The starting design was an antibody Fv, with a heavy chain (HC) and a light chain (LC), directed at a bacterial polymerase nucleotidyl transferase domain-containing protein.

Target: MNKKVEIKQIAELIKEKLLINSIFLFGSYAYGNPDSDSDIDLCVVTNDEKRKLDIIREIRKLVMPFIKEPLDLLVYKVDEFNSRAAIKSTLEYKIKNEGILL

Starting design: VH: EVKLLESGGGLVKPGGSLKLSCTASGITFAVVDMSWVRQIPEKRLEWVASIETNGETNYPDSVAGRFTISRDNVRNILYLQMSSLRSEDTALYYCARGFFLTYWGQGTLVTVSS VL: DIVMTQAAFSNPVTLGTSASISCRSTKSLVASNGNTFLYWYLQKPGQSPQLLIYQLSYRASGVPNRFSSSGSGTDFTLRISRVEAEDVGVYYCAQAVDESRTFGGGTKLEIK

Residues are numbered sequentially along each chain, not by an antibody scheme. Binder residues carry HC or LC, and unlabelled residues are the target's. Every structure and effect on binding described here was computed by a predictive model, not measured.

The Fv straddled the target's first helix. Its HC loops offered acidic side chains to K4 and K8, and phenylalanines to the surface around Q9 and E12. The LC loops met E6, Q9 and nearby F66. Each variant was made from the best design so far, the incumbent, and compared with it.

## Variant 1: LC A31S

LC A31, in CDR-L1, rested against E6. With the swap to serine, the complex was predicted to form more readily, and this variant became the incumbent.

LC S31 hydrogen-bonded to E6 and touched M1. Nearby, LC S32 gave up its bonds to E6, while LC N33 traded a bond to the F66 backbone for one to E69. A small hydroxyl probably suited the E6 carboxylate better than a methyl group, though the shifted loop contacts may also have helped.

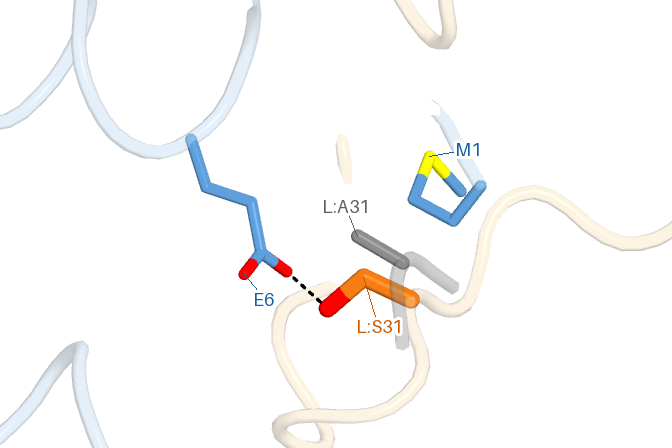
LC A31S beside M1 and E6, with the old side chain gray, the new one orange and target residues blue. Each close-up shows one of several predicted models, with close polar atoms joined by dashes; only those that persist from model to model count as bonds in the text.

## Variant 2: LC S31D

Aspartate next replaced the serine that had bonded to E6. By the model's reckoning, this variant was a far weaker binder than the incumbent.

LC D31 still touched M1 and E6, but put a negative charge beside the glutamate, and LC N33 lost its bonds to E6 and E69. Exchanging a hydrogen-bond donor for a repelling charge was the likely cause.

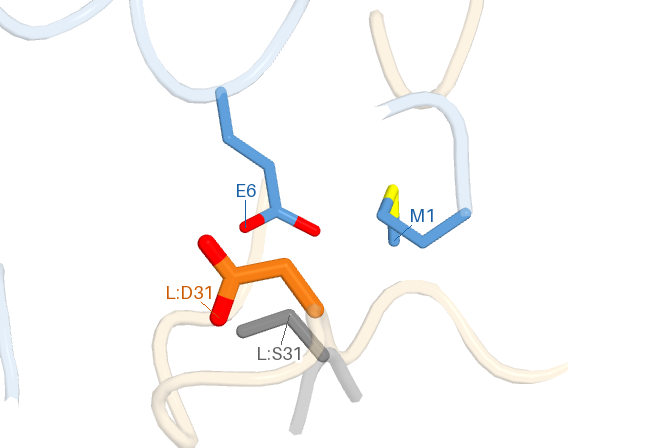
LC S31D with target residues M1 and E6.

## Variant 3: LC side unchanged, HC D33S

HC D33, in CDR-H1, formed a salt bridge with K8. Swapping it for serine left predicted binding about unchanged, and the incumbent stayed.

The serine made no lasting contact, but HC E56 and LC E99 picked up K8, while HC E52 and LC E99 released K4. The surrounding acids apparently covered for the missing charge.

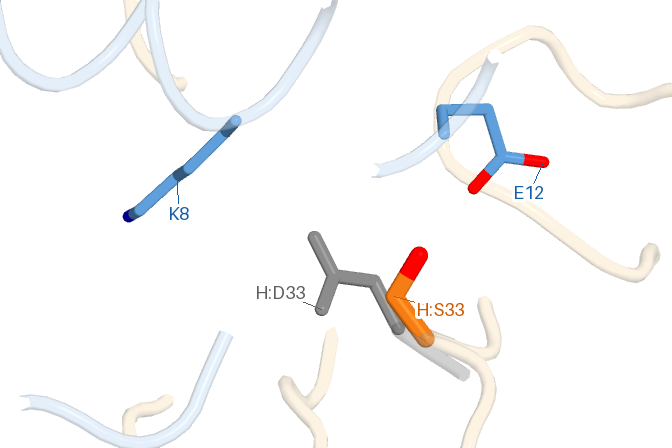
HC D33S with target residues K8 and E12.

## Variant 4: HC D33E

The same K8-binding aspartate was lengthened to glutamate. Engagement with the target was predicted to be enhanced, and the swap was carried forward.

HC E33 kept the salt bridge, and LC E99 settled against K4, although the LC lost hydrogen bonds to E6 and Q9. The extra methylene may have let the acid meet K8 more comfortably than aspartate could, but the contacts alone did not explain the gain.

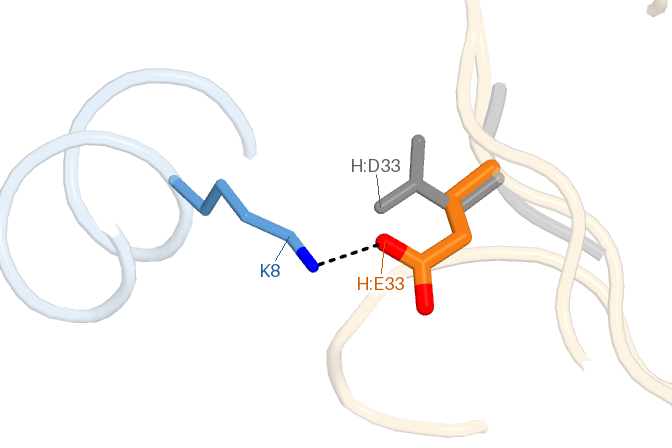
HC D33E with target residue K8.

## Variant 5: HC G98N, HC F99R and LC Y58G

In CDR-H3, HC G98 grazed E12, while HC F99 lay across V5, K8, Q9 and E12 and bonded to E12 through its backbone. LC Y58, in CDR-L2, leaned on F66. With all three swapped, the complex was predicted to form far less readily.

The model could not place this variant reliably, so no new contacts could be read. Losing two aromatic surfaces, putting arginine near K8 or crowding the glycine's position could each have hurt, and the blame could not be divided.

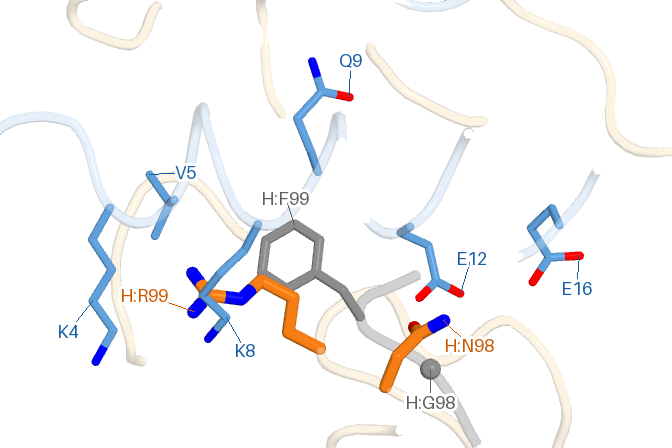
HC F99R and HC G98N laid onto the earlier design's pose, with K4, V5, K8, Q9, E12 and E16.

## Variant 6: LC F37L

LC F37, in CDR-L1, covered V5, E6 and Q9. The model judged the leucine variant a weaker binder than the incumbent.

LC L37 only brushed Q9. Hydrogen bonds to E6 and Q9 were gained from LC N33 and LC Y39, while LC N35 lost its bond to E6. Leucine was hydrophobic too, but probably lacked the breadth to cover this patch of helix.

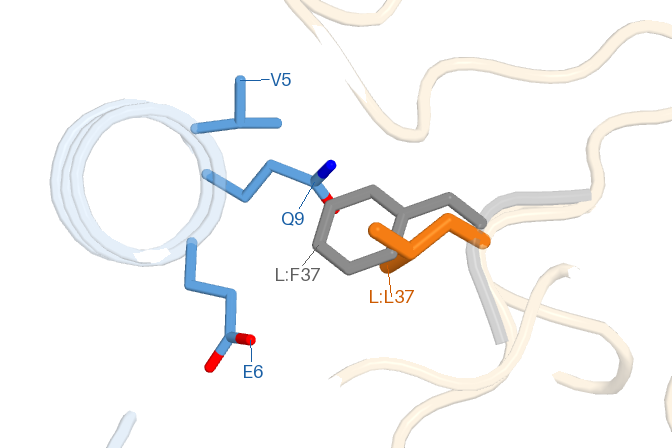
LC F37L with target residues V5, E6 and Q9.

## Variant 7: LC A60F

LC A60, in CDR-L2, had no persistent contact with the target. The swap to phenylalanine left computed binding much as it was and was not kept.

The ring reached E16, and HC R97 formed a salt bridge there, but HC F99 lost its packing against E12. The gains and the loss may have cancelled, and a glutamate offers a ring little hydrophobic surface.

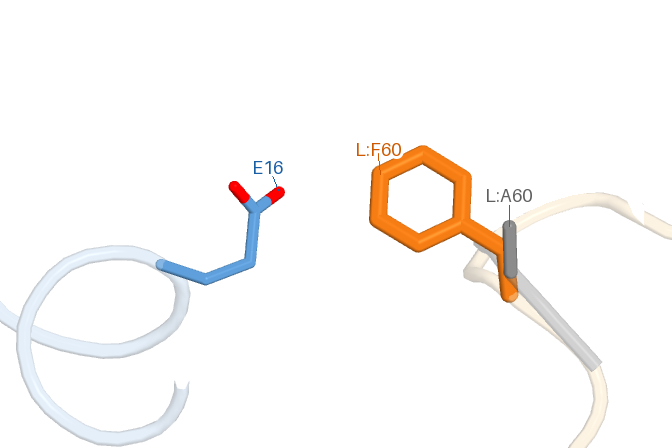
LC A60F with target residue E16.

## Variant 8: HC A30S, HC V31T and LC D98T

In CDR-H1, HC A30 stood clear of the target, while HC V31 touched N21 and bonded to K15 through its backbone. LC D98, in CDR-L3, skimmed V5. Engagement was predicted to be preserved, and the incumbent remained.

HC T31 lost the N21 contact but kept the backbone bond, which needs no particular side chain. HC S30 and LC T98 stayed as peripheral as their predecessors, which probably explained the indifference.

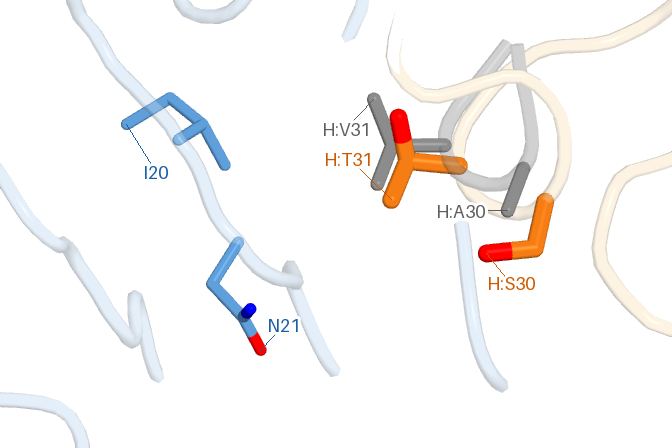
HC V31T and HC A30S with target residues I20 and N21.

## Variant 9: LC N35F

LC N35, in CDR-L1, sat against F66 and hydrogen-bonded to its backbone and to E6. With phenylalanine there, the complex was expected to form less readily.

The ring spread over P65, F66, I67 and K68 but could make neither bond, and LC S32 lost a backbone bond to K68. Despite some contacts gained elsewhere, broader packing seemed a poor exchange for a well-placed amide.

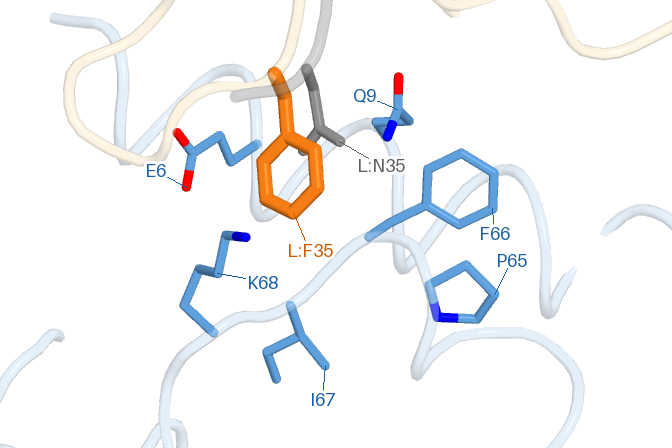
LC N35F with target residues E6, Q9 and P65 through K68.

## Variant 10: HC F100A

HC F100, in CDR-H3, pressed against Q9, E12 and L13. Cut back to alanine, it gave what the model rated a far weaker binder.

HC A100 offered only a backbone bond to E12. HC F99 also lost its packing on E12, and LC F37 on Q9, and new hydrogen bonds elsewhere did not compensate. A side chain too short to reach Q9 probably left the middle of the interface poorly supported.

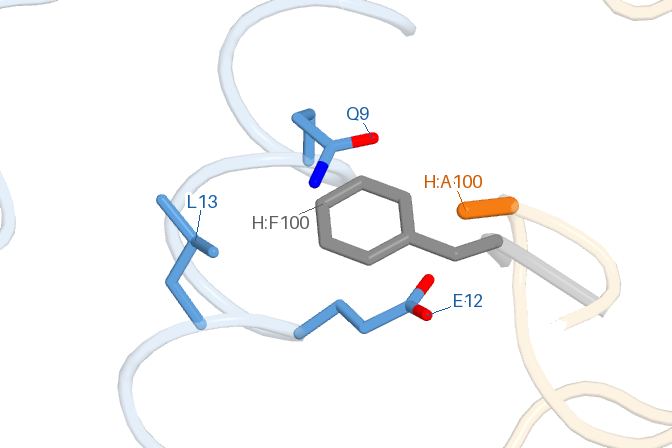
HC F100A with target residues Q9, E12 and L13.

## Variant 11: HC V32Y, HC F100N and LC V97I

HC V32, in CDR-H1, lightly touched K15, HC F100 lay against Q9, E12 and L13, and LC V97, in CDR-L3, grazed V5. Together the swaps strengthened predicted binding, and all three entered the incumbent.

HC Y32 lay against K15, and HC N100 hydrogen-bonded to Q9, while LC I97 remained marginal. HC T53 gained a bond to K15 and LC Y39 one to Q9. Tyrosine can shelter a lysine's long side chain, and asparagine can pair with a glutamine's amide, but no swap could be credited alone. HC position 100 evidently did not require a ring in this setting.

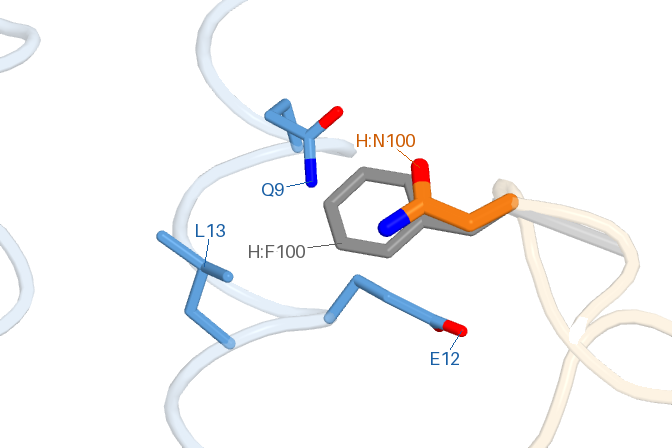
HC F100N with target residues Q9, E12 and L13.

## Variant 12: LC Y39E

LC Y39, in CDR-L1, hydrogen-bonded to Q9. With glutamate in its place, engagement was predicted to hold about steady, and the incumbent stayed.

LC E39 made no stable contact, and HC V31 slipped off N21. The lost bond may have been dispensable because Q9 still had partners in HC N100 and LC Q55.

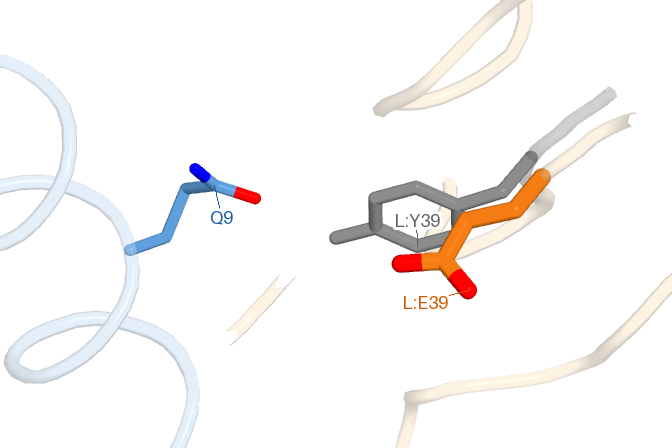
LC Y39E with target residue Q9.

## Variant 13: LC S31N, LC N33R and LC Y58I

LC S31 bonded to E6, its CDR-L1 neighbour LC N33 bonded to K3, E6 and E69, and LC Y58 rested on F66. With these swaps, the complex was predicted to form far less readily.

LC N31 still bonded to E6, and LC I58 still met F66. LC R33 formed salt bridges with E6 and E69 but brought its positive charge close to K3. A neutral amide may fit this mixed-charge spot better, although the larger side chain at LC 31 or the missing ring at LC 58 could also have been responsible.

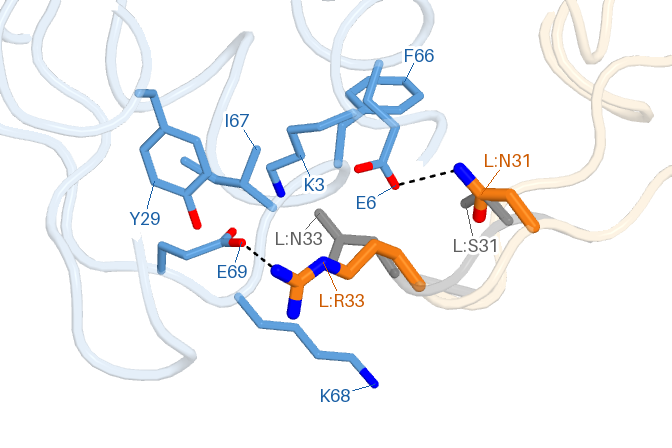
LC N33R and LC S31N among target residues including K3, E6, F66 and E69.

## Variant 14: HC N54I

HC N54, in CDR-H2, nestled against L101 near the target's C-terminus. The isoleucine variant was computed to be a weaker binder than the incumbent.

HC I54 hardly reached L101, HC T53 lost contact with L101 and K15, and HC V31 left N21. Although isoleucine looks a natural partner for leucine, its branched side chain may have disturbed the seating of the loop.

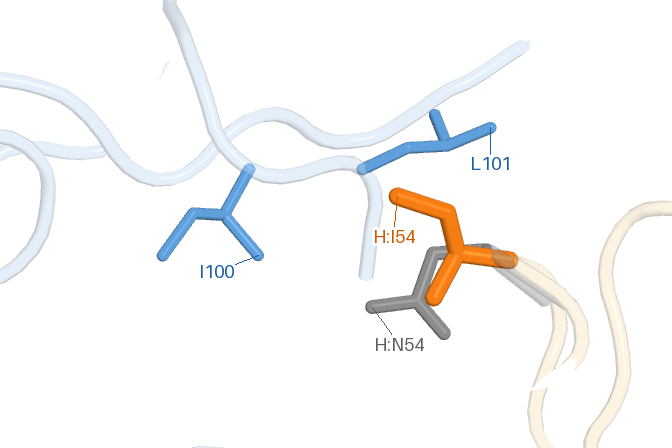
HC N54I with target residues I100 and L101.

## Variant 15: HC N100Q

HC N100 hydrogen-bonded to Q9. Lengthening it to glutamine left predicted binding essentially unchanged, so asparagine was retained.

HC Q100 kept the bond and added packing against Q9 and E12, while the bonds from HC T53 to K15 and LC N35 to E6 disappeared. Either amide seemed able to supply the contact with Q9 that alanine had lacked.

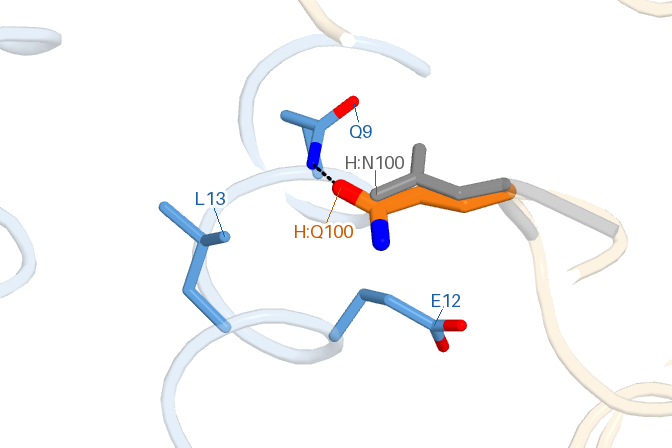
HC N100Q with target residues Q9, E12 and L13.

## Variant 16: LC F37L

This swap returned in the newer incumbent, where LC F37 covered V5 and E6. Engagement was predicted to be severely impaired.

LC L37 settled against Q9 instead, and HC T53 lost its bond to K15. In both backgrounds leucine had left V5 and E6, suggesting that the ring's coverage of them mattered. The contacts did not show why the penalty was larger here.

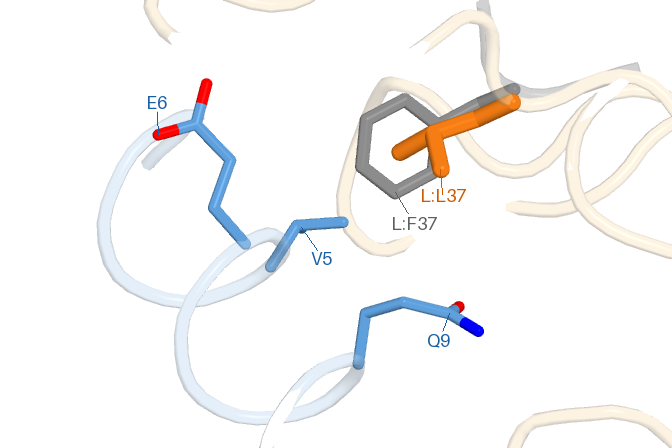
LC F37L with target residues V5, E6 and Q9.

## Variant 17: HC E56V

HC E56, in CDR-H2, formed a salt bridge with K4. With valine there, the complex was predicted to form about as readily, and the incumbent stood.

HC V56 only skimmed K4, and the bond from HC T53 to K15 was lost. K4 still had HC E52 and LC E99 as partners, which probably made this acid redundant.

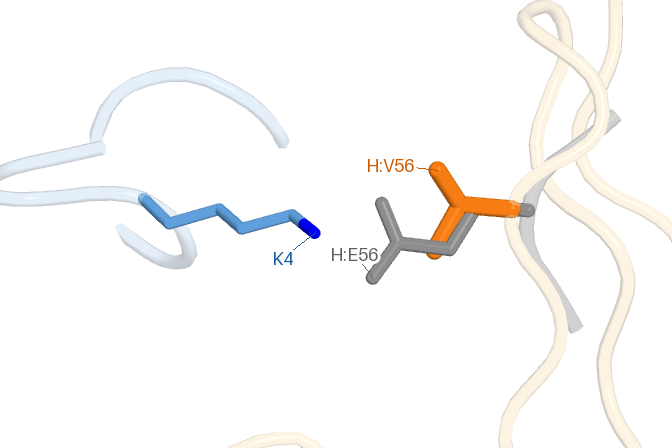
HC E56V with target residue K4.

## What the target wants

The best design overall was variant 11, carrying LC A31S, HC D33E, HC V32Y, HC F100N and LC V97I. Its interface was modelled with confidence, and it was predicted to bind far better than the starting design.

Final design: VH: EVKLLESGGGLVKPGGSLKLSCTASGITFAVYEMSWVRQIPEKRLEWVASIETNGETNYPDSVAGRFTISRDNVRNILYLQMSSLRSEDTALYYCARGFNLTYWGQGTLVTVSS VL: DIVMTQAAFSNPVTLGTSASISCRSTKSLVSSNGNTFLYWYLQKPGQSPQLLIYQLSYRASGVPNRFSSSGSGTDFTLRISRVEAEDVGVYYCAQAIDESRTFGGGTKLEIK

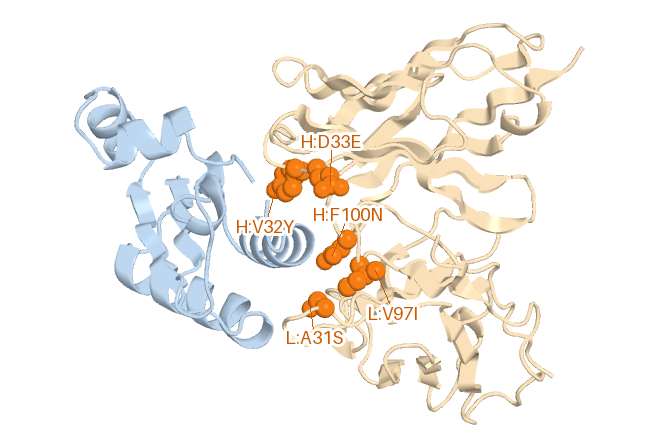
The final complex, with the target pale blue, the binder pale orange and side chains that differ from the start as orange spheres.

Along the target's first helix, the predictions favored a broad ring at LC 37 over V5 and E6, a small hydroxyl at LC 31 for E6, and an amide at LC 35 linking E6 to the F66 backbone. K8 was best served by glutamate at HC 33, within an acidic cluster around K4 and K8 that tolerated the loss of a single member. HC 100 called for a side chain reaching Q9, with asparagine and glutamine about equal, and HC 54 did better with asparagine than isoleucine.

HC Y32 against K15, HC F99 across the helix, LC N33 between K3 and E69, and LC Y58 on F66 all belonged to the favored interface, but were only tested alongside other swaps. LC 39, LC 60 and HC 56 tolerated the replacements tried.

The predictions argued against an acid beside E6, a smaller side chain at LC 37, alanine at HC 100, and hydrophobic bulk in place of the asparagines at LC 35 and HC 54.